The starting design was an 83-residue minibinder that lay along a bacterial iron transport-associated domain, with one strand paired to the target's strands and helices resting on either side. Every structure and binding outcome described here came from computation, and none was measured.

Target sequence: MFHANEACDGKGTLTVKDGKMTFHVSLASKNIVNLFVGKAEDAQKDGAELLEPTTDEVTYSDGETEEVYGFDIPVEAVDEEFDLALLGTKGTWYDHVVSISNPEKTES

Starting design: GEEVNFPIPANAAELEKYFPDGSPVPARGVFLNPPPIDDNISEDYINIYLAFMPRYIRKIFKKLKLSKKQKIKLLRRVVKALQ

Modelled complex:
């Protein structure tokens, strides 16, 4: 399970604009310093376009705020599996297979 | 008000039919093959796992001077409890 920050109810935000779909997620720390859409091996090649973190401020239910990393992840399709490599603070890339799911429509 | 089901998989063109251009839509990420939390997990990867954990869990790991074995044991219990 991809548990984003609890201040965001464990969710990220999907935005669809101009034929492009982007998933923004605020994480629970700064322990992931880069992402790469693809395999860890390819992330380490010259010219690889790494996803850079955003610096997000989250506010918890008790009013405390925290500065964390977030990411804008390009997504081809909802419920489609894709490779996503994650870079830790010690310089090691880790391979994952992920999907973005359950887009919600809010109606009154 | 019923939620609208999308064709699966749904690309950007499919989803633009249901959401105003540029409007934010809550959604979830799913890990399909996370590495197991066993004695071979790196300490660096433990920190990556913590990036997806609730604040009180991260505070526990930050405040306690746990050995790697203790971190693995605690992380297993937390992951099991959170599903």
């Amino acid at each position: 399970m991809f548990h984003a920050n609890e201040a965001c109810d464990g969710k990220g935000t999907l935005t669809v604009k101009d034929g492009k779909m982007t998933f923004h997620v605020s994480l629970a720390s700064k322990n992931i310093v880069n992402l790469f859409v693809g395999k860890a091996e390819d992330a380490q090649k010259d010219g690889a376009e790494l996803l850079e973190p955003t610096t997000d401020e989250v506010t918890y239910s008790d009013g405390e705020t925290e500065e964390v990393y977030g990411f804008d992840i390009p997504v081809e399709a909802v419920d489609e599996e894709f490779d996503l490599a994650l870079l830790g603070t010690k310089g090691t890339w880790y391979d994952h297979v992920v999907s973005i799911s359950n887009p919600e429509k809010t109606e009154s | 008000g019923e939620e609208v089901n999308f064709p699966i998989p749904a690309n950007a063109a499919e989803l633009e039919k249901y959401f105003p251009d540029g409007s934010p839509v809550p959604a979830r990420g799913v890990f399909l093959n996370p590495p197991p939390i066993d004695d071979n997990i790196s300490e660096d990867y433990i920190n990556i796992y913590l990036a997806f954990m609730p604040r009180y869990i991260r505070k526990i790991f930050k405040k306690l001077k746990l050995s790697k074995k203790q971190k693995i044991k605690l992380l297993r219990r937390v992951v099991k409890a959170l599903q």

The binder's strand, from V25 to L32, made backbone hydrogen bonds with target G12, L14, V97, S99, S101 and E104. Helix 1 rested near target V16 and M21. Helix 2 set I48 and F52 against a largely hydrophobic patch around target I32, and helix 3 presented R55, R58 and K59 to the acidic target residues D62, E64 and E66. Each mutant was built on and compared with the template, meaning the best design so far, initially the starting design.

The first mutant combined A10G and K59L. Loop residue A10 shared a backbone hydrogen bond with target V78, and K59 formed a salt bridge with target E64. Scored against the template, its predicted binding was equivalent, and neither change was kept. G10 retained the bond, which needs no side chain, while L59 had no lasting contact. The salt bridge probably contributed little.

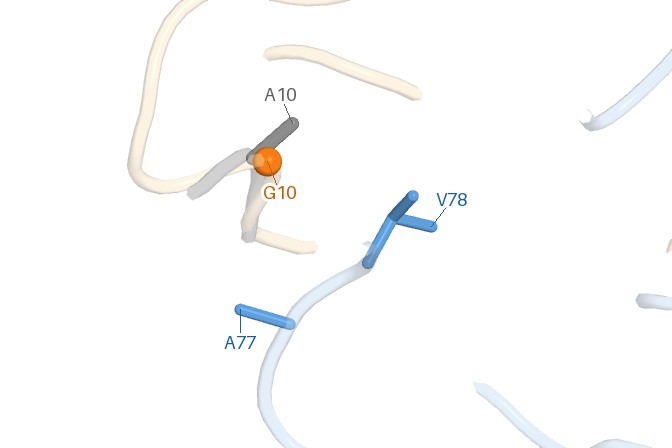
A10G beside target A77 and V78, with the old side chain gray, the new one orange and target residues blue, as in all close-ups. These views use one predicted model apiece and draw its polar contacts as dashes; the description keeps to bonds found in a majority of the models.

A12D was paired with D21L. In helix 1, A12 lay against target G19 and K20, whereas loop residue D21 had no regular partner on the target. The pair was flagged for a predicted loss of affinity and dropped. The mutant could not be placed reliably, so its contacts were unknown. A charged aspartate may have suited the small alanine's site poorly, but D21L could also have been responsible.

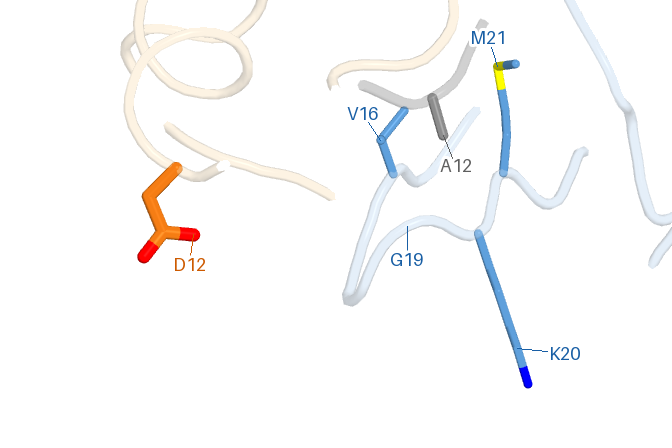
A12D, overlaid on the template's pose, with target V16, G19, K20 and M21.

Next came V4M with V25S. Loop residue V4 grazed target K105, while V25 in the strand bonded to the backbone of target L14 and leaned on target L14, P103 and E104. By the model's reckoning, this mutant bound about as well as the template, which stayed. M4 settled against target K105. S25 kept the backbone pairing and traded its packing for a hydrogen bond to the backbone of target E104, so gains and losses may have balanced.

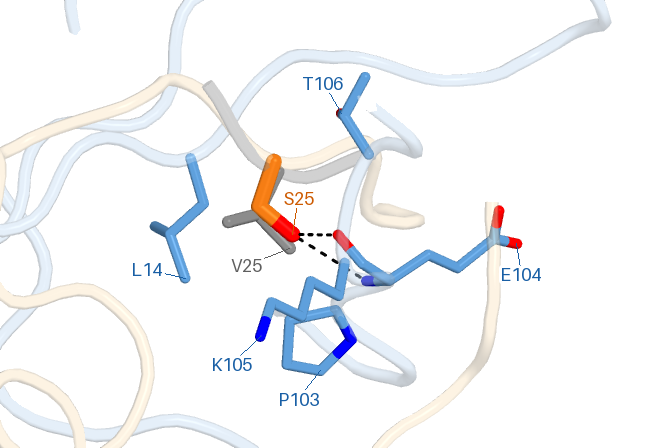
V25S among target L14, P103, E104, K105 and T106.

F31Y and R55V were made together. Strand residue F31 sat against target F2, H96 and V98; R55 touched target Y60, formed salt bridges with target D62 and E64, and made a backbone hydrogen bond to target E6. The changes did not appreciably alter predicted affinity and were set aside. Y31 kept the same neighbours. V55 lost the salt bridges but kept the hydrogen bond and nestled against target E6, A28 and Y60, which perhaps compensated.

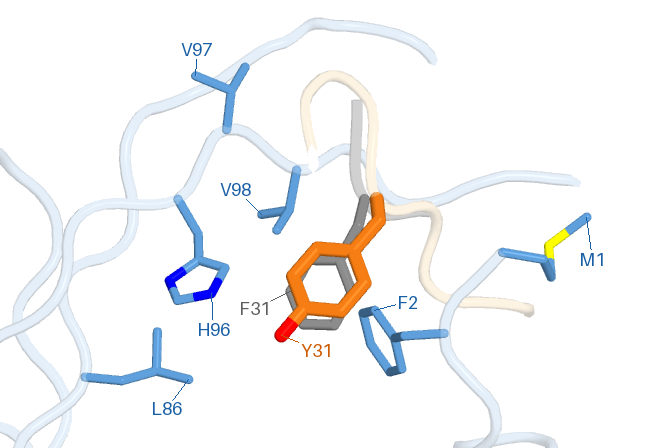
F31Y with target F2, L86, H96 and V98.

Another mutant carried A51L and R58G. In helix 2, A51 bonded to the backbone of target A28 and touched target I32. In helix 3, R58 hydrogen-bonded to target A28 and Y60 and paired with the charge of target E66. Versus the template, this was expected to be an equally good binder, and it was not adopted. L51 lost the backbone bond but spread over target A28, S29, N31 and I32, possibly offsetting the contacts that vanished with the arginine.

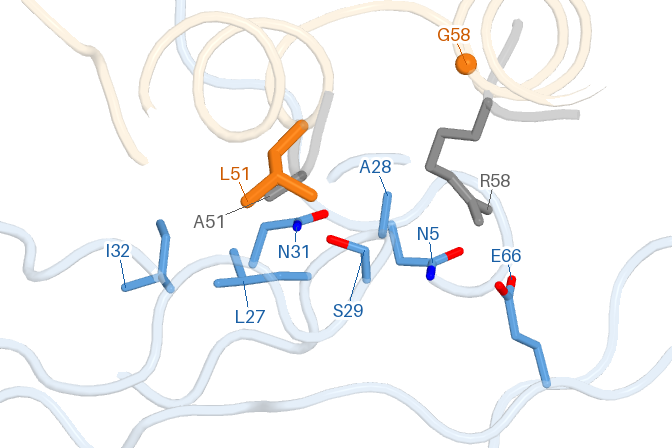
A51L and R58G near target A28, S29, N31, I32 and E66.

A27M was tried with F52Q. Strand residue A27 paired with the backbone of target G12 and touched target F23, while F52 in helix 2 lay against target F2, L27, I32 and L86. Computed affinity was maintained, and the template stood. M27 reached further, to target L14, V78 and I100. Q52 kept only target F2 among its old partners and hydrogen-bonded to the backbone of target H3. Better filling at one site may have masked poorer filling at the other.

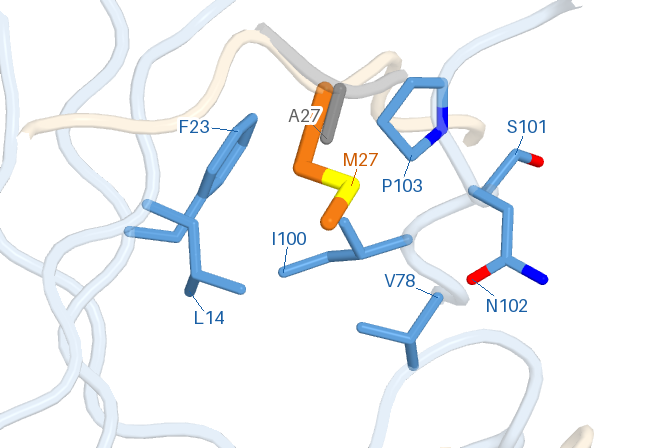
A27M with target L14, F23, V78 and I100.

A27V changed the same alanine beside target F23, this time with D44E. In helix 2, D44 touched target G88 and K90 and hydrogen-bonded to target K90 and Y94. When the mutant was scored against the template, its modelled binding was judged equivalent, so it was left behind. V27 added packing with target L14, I100 and P103, and E44 added a bond to the backbone of target T89. Other helix 2 contacts slipped, which might explain why these additions brought no gain.

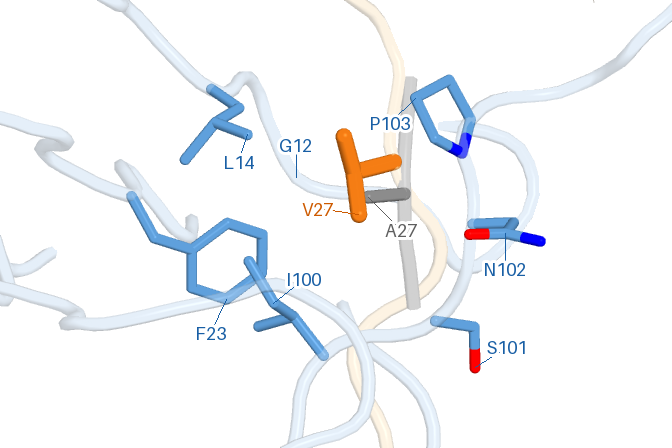
A27V with target G12, L14, F23, I100 and P103.

L32P came with K59R. At the strand's end, L32 touched target E81 and V97 and bonded to the latter's backbone; K59 paired with target E64. The prediction flagged no real change in affinity, and the template was retained. R59 preserved the salt bridge. P32, having no amide hydrogen to donate, lost the backbone bond and touched only target E81, suggesting that this end of the strand pairing was dispensable.

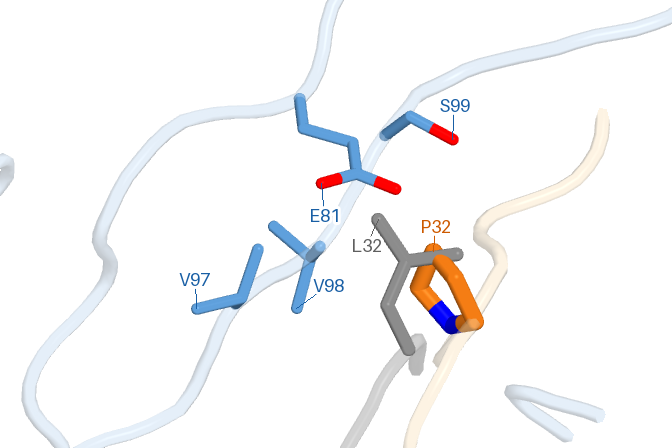
L32P beside target E81, V97, V98 and S99.

P26T was made alone, at a strand position that rested on target E104 and bonded to its backbone. The model rated the mutant as good a binder as the template, and it was not carried forward. T26 kept the bond and turned its packing toward target K11 and T106. Nearby binder residues gained contacts while helices 1 and 2 lost some, apparently an even exchange.

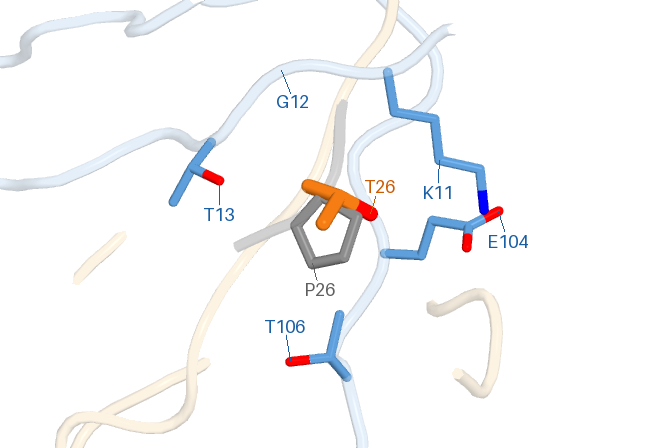
P26T with target K11, E104 and T106.

I8V and Q83A both lay in loops. I8 rested against target D79, and the terminal Q83 only brushed target M1. Together they left the binder's predicted affinity essentially unaltered and were not kept. Neither shorter side chain held a steady contact, so the original contacts were probably peripheral.

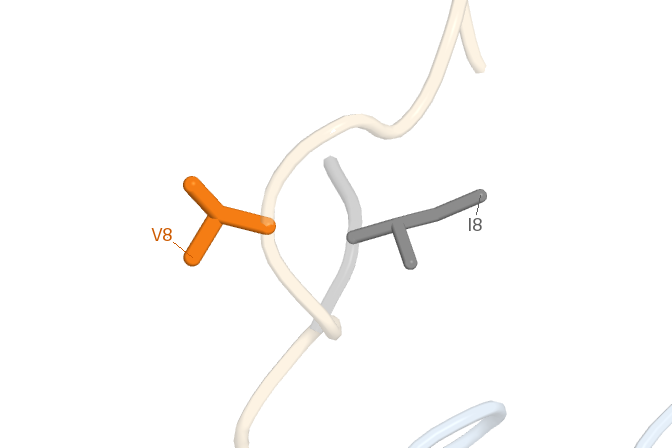
I8V, with the old binder overlaid on the new pose and no target residue near enough to draw.

P26I replaced the proline resting on target E104, alongside M53V at a loop position that skimmed target A28. Relative to the template, the mutant was predicted to bind about equally well, and the template remained. Like threonine, I26 kept the backbone bond and met target K11 and T106, while V53 only grazed target H3 and A28. Position 26 seemed to work mainly through its backbone.

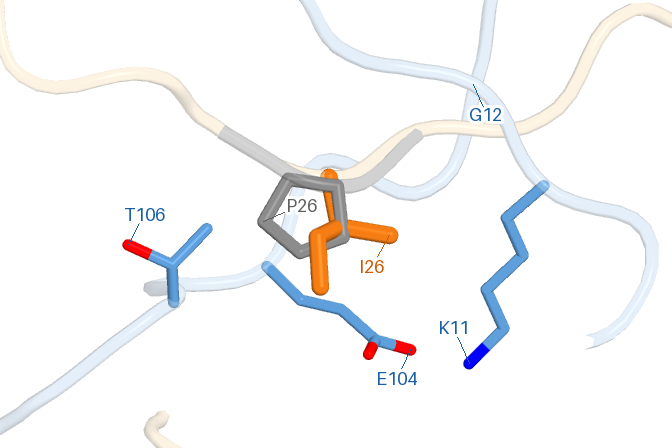
P26I with target K11, G12, E104 and T106.

N33E was combined with E43V. N33, just past the strand, touched target V97, and E43 in helix 2 had no persistent contact. The mutant's computed affinity held level, and neither change was retained. Neither new residue engaged the target steadily, which suggested that little depended on these side chains.

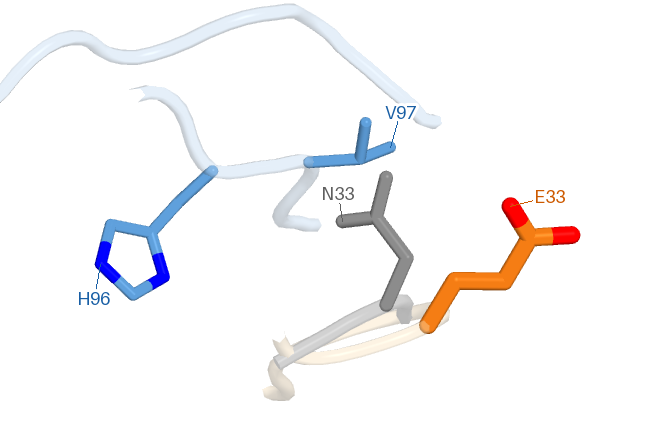
N33E near target H96 and V97.

Y45F removed the hydroxyl from a helix 2 tyrosine that lay against target Y94 and H96 and hydrogen-bonded to the histidine. Compared with the template, its predicted binding was judged equivalent, and it was set aside. F45 lost its hold on target H96 but stayed on target Y94, with a backbone hydrogen bond to it. The hydroxyl therefore appeared unnecessary.

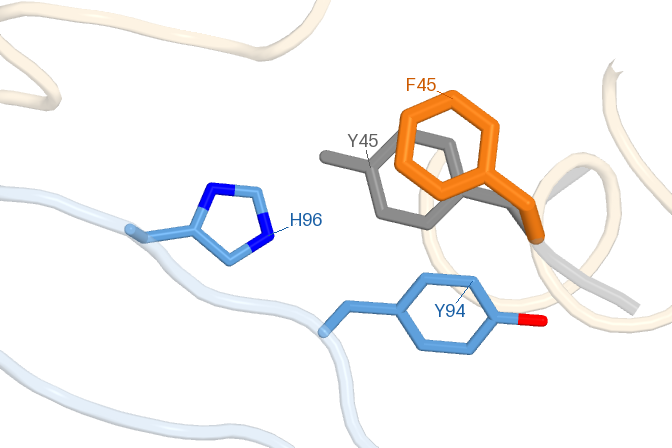
Y45F beside target Y94 and H96.

V25I and G29I both enlarged strand residues. V25 lay against target L14, P103 and E104, while G29 made only glancing contact with target F2, F23, S99 and I100. The pair was flagged for a predicted gain in affinity and became the template. I25 kept the backbone bond and its packing with target L14 and P103, and I29 now pressed against target F23, V98 and I100. Isoleucine favors strand geometry and probably filled hydrophobic space that glycine had left empty, although neither change was tested alone.

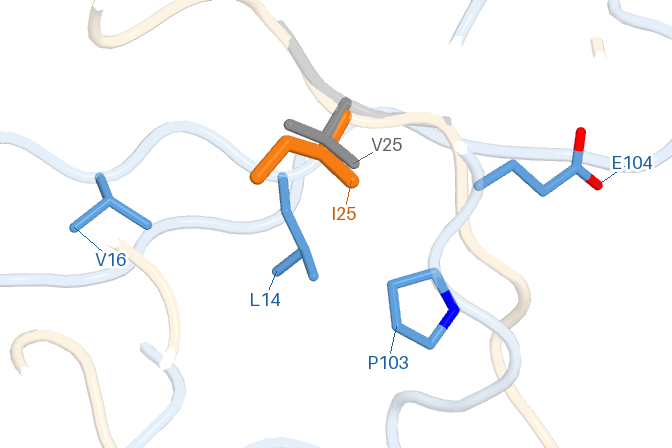
V25I with target L14, V16, P103 and E104.

E3V and L32I were added to that template. Loop residue E3 hydrogen-bonded to target N102 and lay against target E104, and L32 touched target E81 and V97. By the model's estimate, this mutant was a far stronger binder, and it became the template. V3 rested on target N102 and E104. Binder I32 kept the leucine's contacts, including the backbone bond, and also reached target V98. Removing a negative charge beside target E104 may have helped, as may placing a β-branched residue in the strand; their contributions could not be separated.

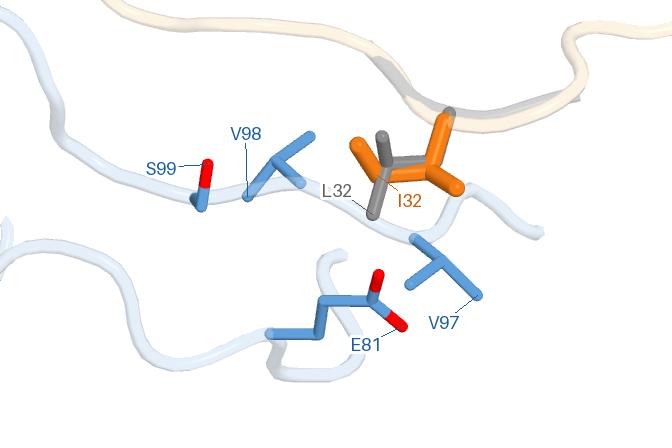
L32I beside target E81, V97, V98 and S99.

R55F replaced the helix 3 arginine that lay on target Y60 and formed salt bridges with target D62 and E64. This change sharply decreased the binder's predicted affinity and was rejected. F55 kept the backbone hydrogen bond to target E6 and touched target E6 and Y60, but the salt bridges were gone. Their loss alone was an incomplete explanation, since R55V had been tolerated alongside F31Y in the earlier template. A bulky nonpolar ring may have suited this acidic patch less than a small valine did, or the different background may have mattered.

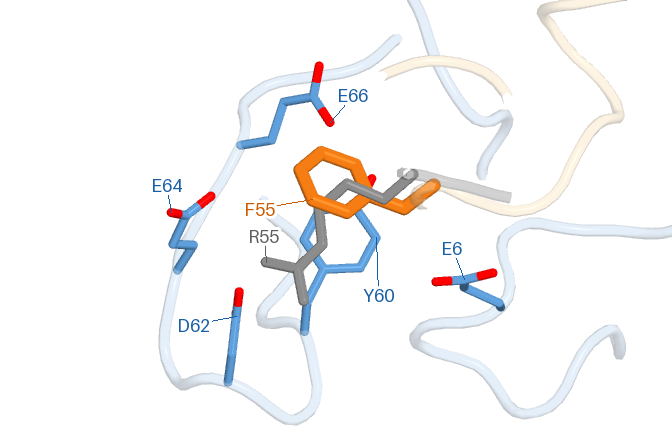
R55F among target E6, Y60, D62, E64 and E66.

A51S added a hydroxyl to the helix 2 alanine that touched target I32 and bonded to the backbone of target A28. Versus the template, the mutant was predicted to be the stronger binder, and the change was kept. S51 exchanged those contacts for a hydrogen bond to target S29. A small polar side chain probably suited this target loop, where leucine's broader packing, tested with R58G, had brought no net gain.

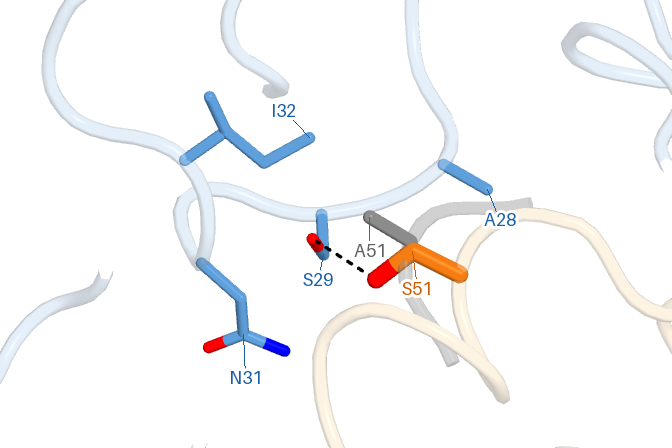
A51S with target A28, S29, N31 and I32.

The best design overall carried E3V, V25I, G29I, L32I and A51S. It was predicted to bind far better than the starting design, and its interface was modelled with confidence.

Final design: GEVVNFPIPANAAELEKYFPDGSPIPARIVFINPPPIDDNISEDYINIYLSFMPRYIRKIFKKLKLSKKQKIKLLRRVVKALQ

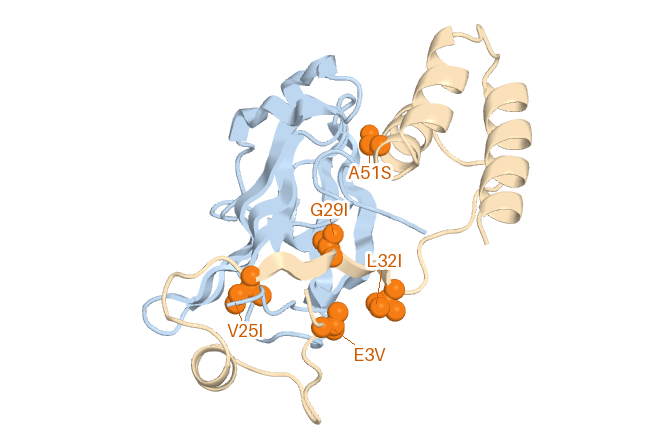
The whole final complex, with the target pale blue, the binder pale orange and the side chains that differ from the start as orange spheres.

Against this target, the predictions favored a binder strand that paired through its backbone and carried β-branched hydrophobic side chains: isoleucine at 25 against target L14 and P103, at 29 against target F23, V98 and I100, and at 32 against target V97 and V98. They also favored an uncharged valine at binder position 3, beside target E104. The evidence came in pairs, 25 with 29 and 3 with 32. Extra bulk was not enough in itself, as mutants with larger residues at binder positions 27 and 51 only matched the template.

On the helical side, the favored arrangement kept binder Y45, I48 and F52 over the surface formed by target Y94, I32 and F2, though mutants carrying Y45F or F52Q were tolerated. It placed a small hydrogen-bonding serine at 51 beside target S29 and kept arginine at 55 facing target D62 and E64. Binder positions 10, 26, 33 and 59 appeared permissive. The predictions argued against combining A12D with D21L and, most strongly, against phenylalanine at binder position 55, beside the target's acidic patch.